Ranking nanobody variants against a peptidase M15A domain protein

The target is Peptidase M15A C-terminal domain-containing protein.

Target sequence: MRRTKWLLMATGVMLGGVAQADERDLWMFAQWAGDHQTRPFREMLVDARLYGVVPIHQLLRSASDWRLCKASPFAVPPPGNWLAVRSTLALINTLEKQGILRQFEVVSAYRDSGLNRCAGGAVGSAHTRAFAVDILLPGWADPNPLCRFWQQHGQAWGMGLGRYPTGRIHIDTAGYRTWGGDGSAASSFCSKPR

Starting nanobody, numbered sequentially rather than by an antibody scheme: QLQLQESGPGLVKPSETLSLTCTVSGGDRITGYYIHGWIRQPPGKGLEWIGHIPSALHADYNPSLENRVTISVDTSKNQFSLKLSSVTAADTAVYYCARIDWHPGVYMHRGQGTLVTVSS

Predicted starting complex, target first:
């Protein structure tokens, strides 16, 4: 019986279907995962039917500044954060199924308090106390549908939606709010005329 | 059941070329669906990524080694290889070949490793 895996590669092959830097992270992740207990976290995602919503090596990324901060590039959120992980992934899965997110990379997710402080994150950040993802979209992608979803449905999700000056987009379910480059709602990309 | 087996000389003289082959058997053949590559562990140090193929039309290499390293695939023999030129004592390490299956999880299948010593 032929495996269907090669068909997925044939439909998604852009010289591997993964950015060159992301492919290098797979090696680092595989080594890191050999030294860390990821199985309970993976099983939790399988049981919740959320496994594969985000590639596991991206979902467990800590902060982009991990090397500068002398931290691990990956971290498993503690079990006390797993409700927030499930809630945020359920939101992301919904955004994907509705075509609001189609192609994206998670570049940062759970951060312990020390790493969050070094990376310039806010005290009480959802990356630390709950769960959040920072994503990059392709340059061609329009982020405005995220804003419309946040306006129309975000309150029910407790959706936090922010955009950094770098263009990264923060998504969490730790409270209905939006912000932009200066950290205020006024600078949010969702504060433009509707 | 997938097996990866390193082969090649365990002793290489300084300035010569280290050459290793990885034979893949018992599973899917070498395809672009998987990532194949080489890592090494010098004595008392952590694992170092050397490079991989076929992630793109060209192999991707660790920048610290890219001027000395070549990774290639022989699809007819279901093998991939490592050549590292101009070796020094710093290249003494256990060398591993590996395949990463990352759909949907990330699973590394690694060979047993082979010690390569660079010595006069």
């Amino acid at each position: 019986m032929r495996r269907t895996k090669w068909l997925l590669m044939a439909t998604g092959v852009m010289l591997g279907g993964v950015a060159q830097a992301d492919e290098r992270d797979l090696w680092m992740f595989a080594q890191w995962a050999g030294d860390h207990q990821t199985r309970p976290f993976r099983e939790m995602l399988v049981d919740a039917r959320l496994y594969g919503v985000v590639p596991i090596h991206q979902l467990l990324r800590s902060a982009s500044d991990w090397r500068l901060c002398k931290a691990s590039p990956f971290a498993v959120p503690p079990p006390g954060n797993w409700l927030a992980v499930r809630s945020t992934l359920a939101l992301i899965n919904t955004l994907e199924k509705q075509g609001i997110l189609r192609q994206f990379e998670v570049v940062s997710a759970y951060r312990d308090s020390g790493l969050n402080r070094c990376a310039g994150g806010a005290v009480g950040s959802a990356h630390t106390r709950a769960f959040a993802v920072d994503i990059l979209l392709p340059g061609w992608a329009d982020p405005n549908p995220l804003c419309r979803f946040w306006q129309q449905h975000g309150q029910a999700w407790g959706m936090g939606l922010g955009r950094y000056p770098t263009g990264r987009i923060h998504i969490d379910t730790a409270g209905y709010r939006t912000w932009g480059g200066d950290g205020s709602a006024a600078s949010s990309f969702c504060s433009k005329p509707r | 059941q997938l097996q990866l087996q390193e082969s090649g000389p365990g002793l290489v003289k300084p300035s010569e070329t280290l050459s290793l082959t990885c034979t893949v058997s018992g599973g899917d053949r070498i395809t672009g669906y998987y990532i194949h590559g080489w890592i090494r562990q010098p004595p008392g140090k952590g694992l170092e990524w050397i490079g991989h193929i076929p992630s793109a039309l060209h192999a991707d290499y660790n920048p610290s080694l890219e001027n000395r390293v070549t990774i290639s695939v022989d699809t007819s023999k279901n093998q991939f290889s490592l050549k590292l030129s101009s070796v020094t004592a710093a290249d003494t390490a256990v060398y591993y070949c590996a395949r990463i299956d990352w759909h949907p999880g990330v699973y590394m299948h690694r060979g047993q490793g082979t010690l390569v010593t660079v010595s006069s």

Nothing here is measured: the structures and the effects on binding are all computational predictions.

The first mutant, Ser55Val in CDR2, is predicted to bind the target less avidly than the parent sequence, meaning the best design so far. Binder Ser55 hydrogen bonds to target Glu23, while the valine version cannot be placed reliably on the target. Valine has no hydroxyl to offer a carboxylate, so losing that bond is a plausible cause. Serine stays.

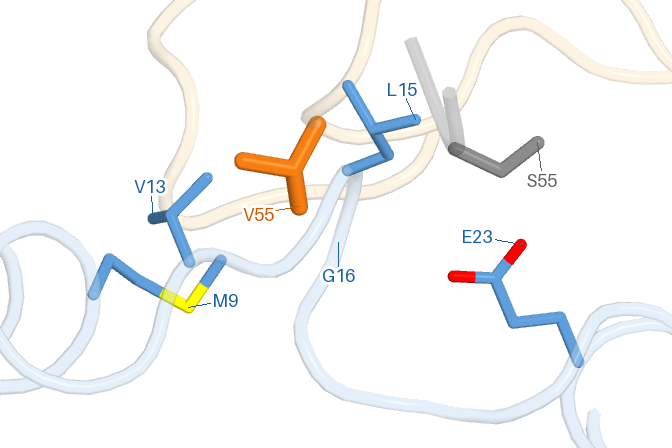
Ser55Val laid onto the parent's pose, with the old side chain gray, the new one orange, and target Met9, Val13, Leu15, Gly16 and Glu23 blue. Dashes in these pictures mark polar contacts in a single prediction; the text goes by what most predictions agree on, which may be fewer bonds.

The CDR1 mutant His36Phe, set against the parent sequence, is a weaker binder in the prediction. Binder His36 only grazes target Trp27, and the mutant's binding geometry is uncertain, so the contacts do not explain the loss. The histidine is kept.

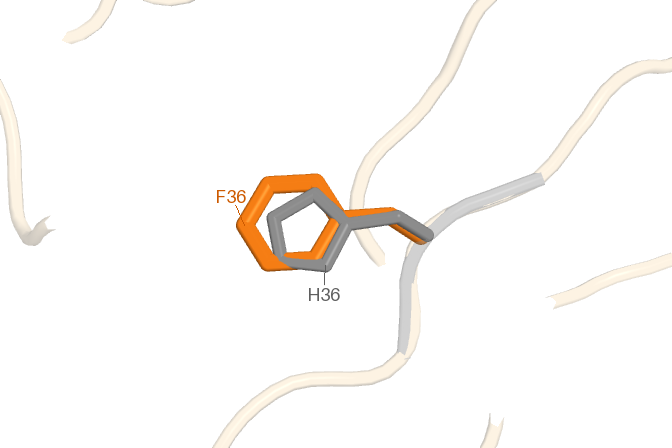
His36Phe laid onto the parent's pose, with no target residue close enough to draw.

From what the model says, Tyr33Arg in CDR1 likely has no effect on binding. Binder Tyr33 rests against target Trp6, whereas arginine finds no lasting partner. That aromatic contact appears dispensable, but with nothing gained the parent sequence stands.

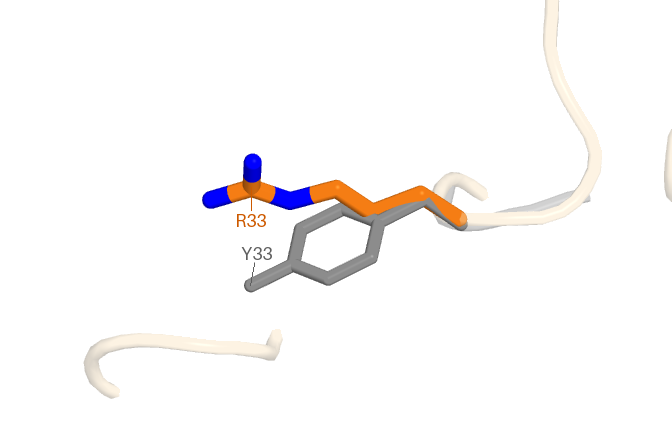
Tyr33Arg with the parent laid onto the mutant's pose and no target residue within drawing range.

Predicted binding drops with Trp102Met in CDR3. Binder Trp102 lies against Leu26 in a target helix, and the methionine mutant yields no trustworthy complex. Methionine is hydrophobic too, which suggests that the breadth and rigidity of the indole ring matter here. Tryptophan remains.

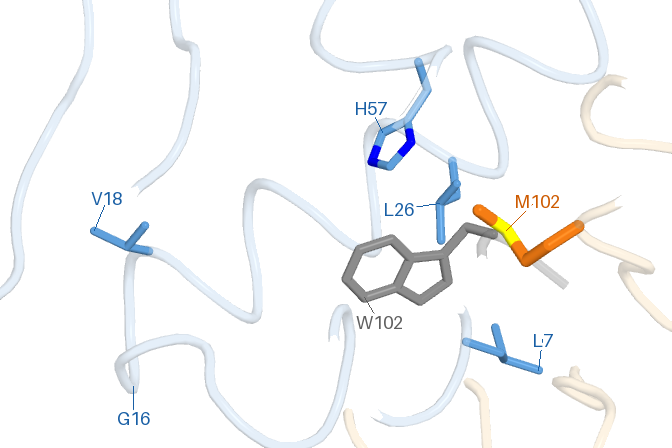
Trp102Met with target Leu7, Gly16, Val18, Leu26 and His57.

The Asp60Leu mutant in CDR2 is expected to bind far less avidly than the parent sequence. Binder Asp60 sits against target Arg24 and forms a salt bridge with it; with leucine, the model cannot settle on a placement. Leucine is branched much like aspartate but has no charge, so the missing ion pair is the likely reason. The change is discarded.

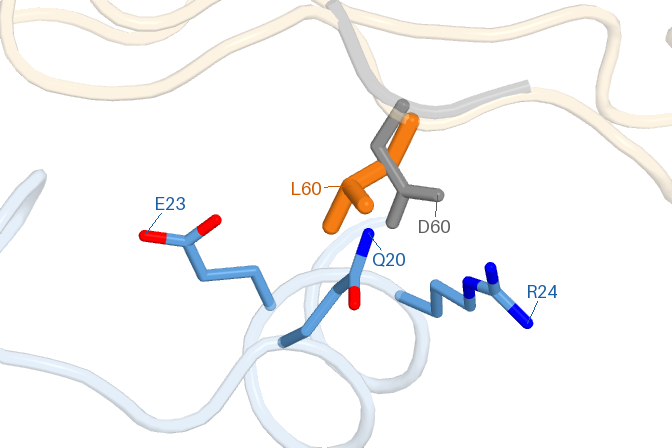
Asp60Leu laid onto the parent's pose, with target Gln20, Glu23 and Arg24.

Compared with the parent sequence, the CDR3 mutant Tyr107Phe is modelled as an equivalent binder. Neither ring keeps up a contact with the target, so removing the hydroxyl presumably takes nothing from the interface. Tyrosine is retained.

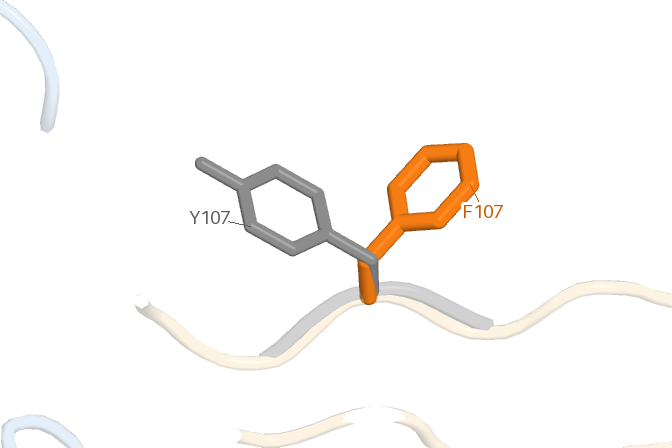
Tyr107Phe with the parent laid onto the mutant's pose and no target residue near enough to show.

According to the model, Tyr34Phe in CDR1 likely diminishes binding. Binder Tyr34 hydrogen bonds to target Arg3, a bond the phenylalanine side chain could not make, and the mutant has no dependable pose. The same substitution was neutral at binder position 107, so the cost of removing a hydroxyl seems to depend on its surroundings. Tyr34 stays.

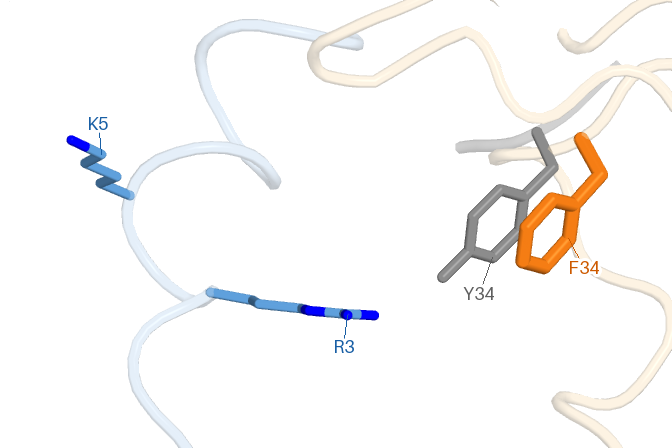
Tyr34Phe with target Arg3 and Lys5.

With Ile30Ala in CDR1, predicted binding rises sharply. Neither isoleucine nor alanine holds a contact with the target, but the nanobody changes position. Binder Ile35 now meets target Leu26, binder His103 meets target Pro55, and binder Pro104 forms a backbone-to-backbone hydrogen bond with target Ile56. In exchange, binder Leu47 leaves target Gln31, and binder Val106 leaves target Leu26 and Ile56. The benefit looks indirect: perhaps a smaller side chain lets CDR1 settle differently and the whole binding face seat better. This mutant becomes the parent sequence.

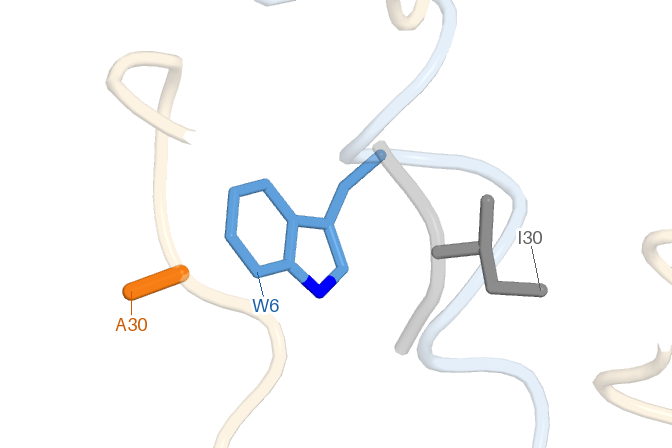
Ile30Ala with the previous binder laid onto the mutant's pose, showing target Trp6.

The Tyr34Arg mutant is predicted to bind far less avidly than this new parent sequence. By now binder Tyr34 has no persistent target contact, and arginine makes none either, although the pose moves. Direct contacts therefore leave the result unexplained. Since phenylalanine also fared worse, tyrosine may help shape CDR1, and a positive charge may also be unwelcome near the target's basic N-terminal stretch. The change is not kept.

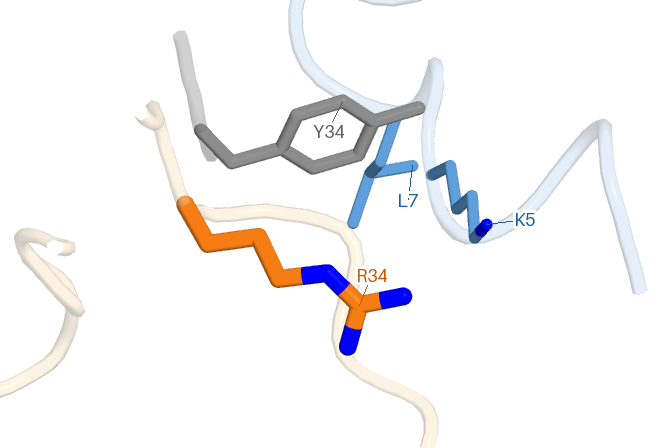
Tyr34Arg with target Lys5 and Leu7.

Set against the parent sequence, Ala98Leu at the base of CDR3 is computed to be a much weaker binder. The methyl group of binder Ala98 touches target Trp27, and the leucine mutant has no convincing bound arrangement. Alanine probably leaves just enough room for the target's indole, so a bigger hydrophobic group would crowd it. Alanine stays.

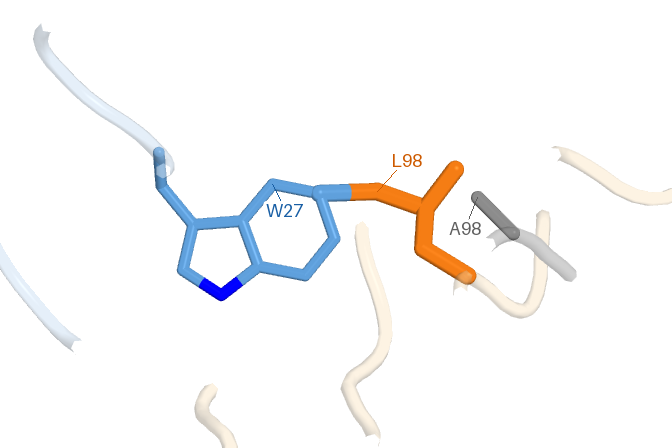
Ala98Leu with target Trp27.

The model indicates that Gly105Asn in CDR3 likely enhances binding. Binder Gly105 only brushes target Tyr51 and Ile56, whereas asparagine settles against Ile56 as the pose adjusts. The gain plausibly comes from filling space that glycine leaves empty, which a polar side chain can do as well as a greasy one. Gly105Asn joins Ile30Ala in the parent sequence.

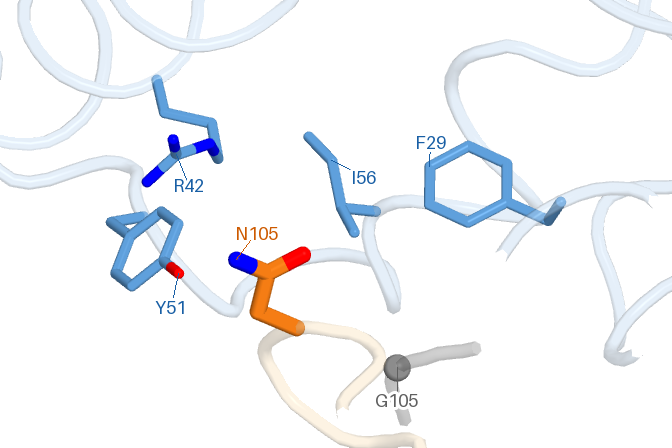
Gly105Asn with target Phe29, Arg42, Tyr51 and Ile56.

Modelled binding drops steeply with the neighbouring change, Pro104Tyr. Binder Pro104 leans on target Tyr51 and makes the main-chain hydrogen bond to target Ile56. Tyrosine still meets Tyr51 and gains a backbone hydrogen bond with it, but the bond to Ile56 disappears and the nanobody shifts. Binder His103 comes away from target Gly52 and Pro55, and binder His58 from target Trp6. New contacts, from binder Asn105 to target Arg42 and binder Val106 to target Leu26, evidently do not compensate. Proline's ring probably holds CDR3 in a shape that fits this surface, and it is retained.

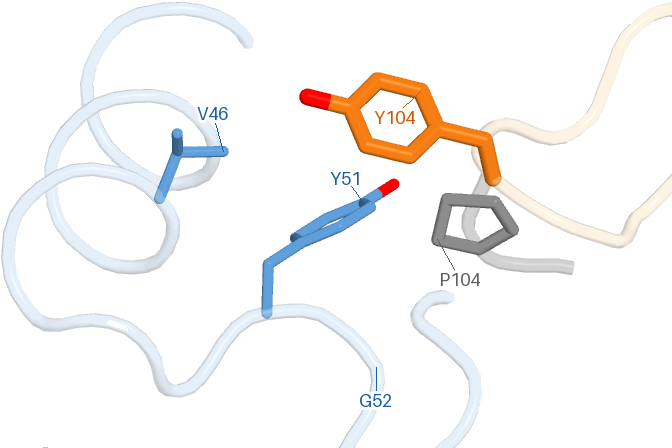
Pro104Tyr with target Val46, Tyr51 and Gly52.

The Leu57Tyr mutant in CDR2 is expected to bind about as well as the parent sequence. Binder Leu57 skims target Trp6, and tyrosine merely skims target Leu7 instead. The pose moves and binder His58 loses its contact with Trp6, apparently at little cost. One marginal contact replaces another, and the parent sequence is unchanged.

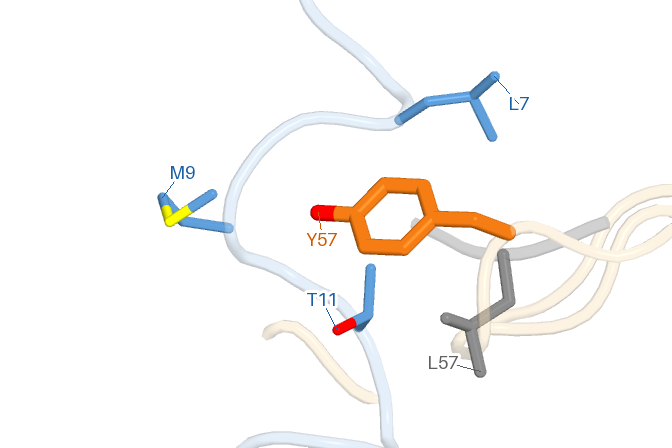
Leu57Tyr with the parent laid onto the mutant's pose, showing target Leu7, Met9 and Thr11.

Leu57Gly, compared with the same parent sequence, is a stronger binder in the prediction. Glycine gives up the glancing contact with target Trp6 and makes no stable one of its own. Again the pose moves and binder His58 leaves Trp6, but that also happens with tyrosine, so it cannot by itself account for the gain. Glycine's backbone freedom may let CDR2 relax in a way that neither leucine nor tyrosine allows. The change is carried forward.

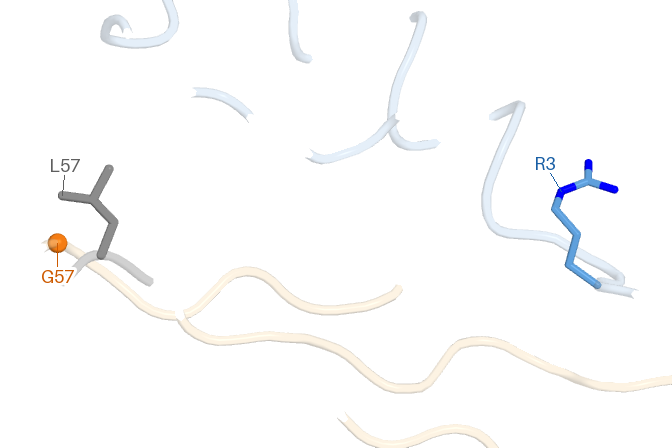
Leu57Gly with target Arg3.

Going by the model, Ile35Leu in CDR1 likely leaves binding unchanged. Binder Ile35 contacts target Glu23, Leu26 and Trp27, and leucine keeps Leu26 and Trp27. The hydrophobic contacts seem to be what counts, and either isomer can supply them. Isoleucine stays.

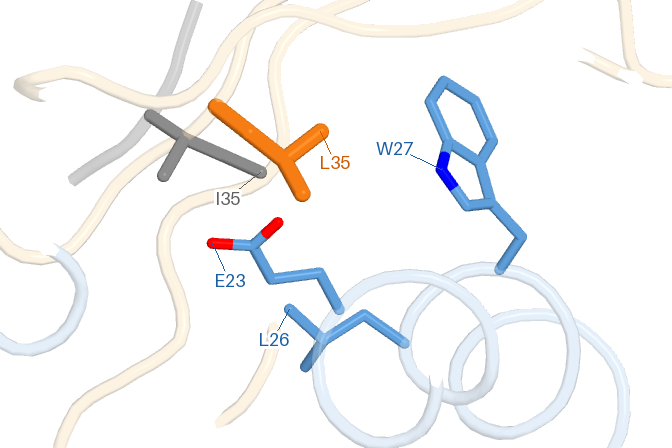
Ile35Leu with target Glu23, Leu26 and Trp27.

Given Gly37Leu in CDR1, predicted binding falls a long way. Binder Gly37 hardly reaches target Trp27, while leucine presses directly on it. However, the pose shifts, binder Ile35 loses Trp27, and binder His52 loses both its packing and its hydrogen bond with that ring, gaining a bond to the backbone of target Glu23. The added bulk appears to push Trp27 away from its other partners, so glycine is kept.

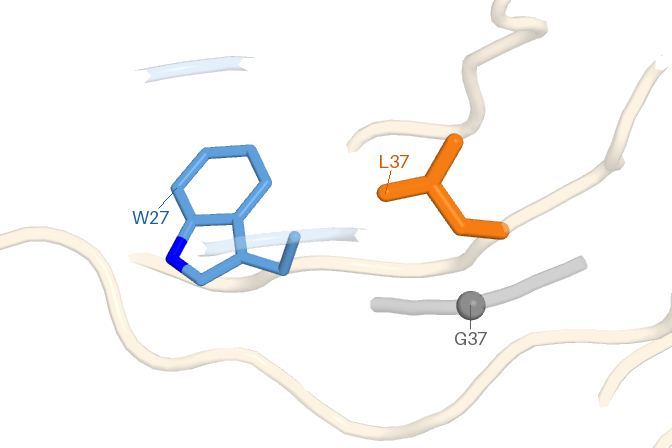
Gly37Leu with target Trp27.

The best design overall combines Ile30Ala, Leu57Gly and Gly105Asn. It is predicted to bind far better than the starting nanobody, and its interface is modelled with confidence.

Final sequence: QLQLQESGPGLVKPSETLSLTCTVSGGDRATGYYIHGWIRQPPGKGLEWIGHIPSAGHADYNPSLENRVTISVDTSKNQFSLKLSSVTAADTAVYYCARIDWHPNVYMHRGQGTLVTVSS

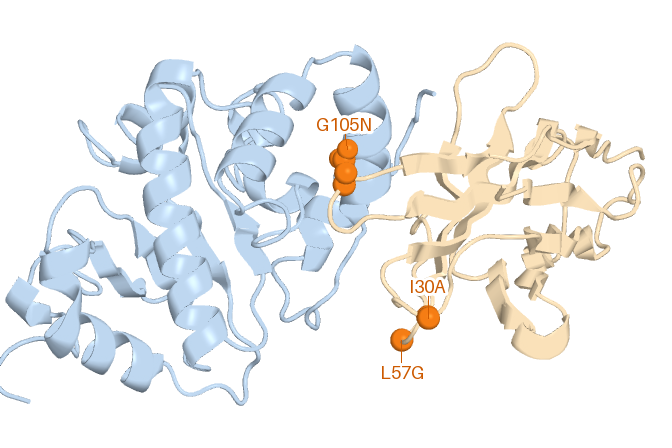
The whole final complex, with the target pale blue, the binder pale orange, and Ile30Ala, Leu57Gly and Gly105Asn marked as orange spheres.

The predictions favor a binder that surrounds the target's helical Trp27 without crowding it. Binder Ile35, Ile39, Trp49, Ala98, Ile100 and Met108 provide a hydrophobic lining, and binder His52 adds a hydrogen bond. Position 35 accepts either isoleucine or leucine, but positions 37 and 98 appear to need small residues, since leucine is heavily penalized at both. Nearby, the preference is for a negative charge at binder position 60 to pair with target Arg24, and a broad aromatic ring at 102 against target Leu26, Pro55 and His57.

The rest of CDR3 extends the interface. The favored arrangement puts binder His103 against target Gly52 and Pro55, a proline at 104 against target Tyr51 with its backbone bonded to target Ile56, asparagine rather than glycine at 105, and Val106 against target Phe29, Ala30 and His57.

Away from the main contacts, the predictions prefer alanine at binder position 30 and glycine at 57, probably for their effects on loop shape, and tolerate the changes tried at 33 and 107. They argue against swapping the polar groups of binder Tyr34, His36 and Ser55 for nonpolar ones, even though these residues are not among the main final contacts. Above all, they disfavor bulk beside target Trp27, loss of the salt bridge to target Arg24, arginine at binder position 34, and tyrosine in place of the CDR3 proline.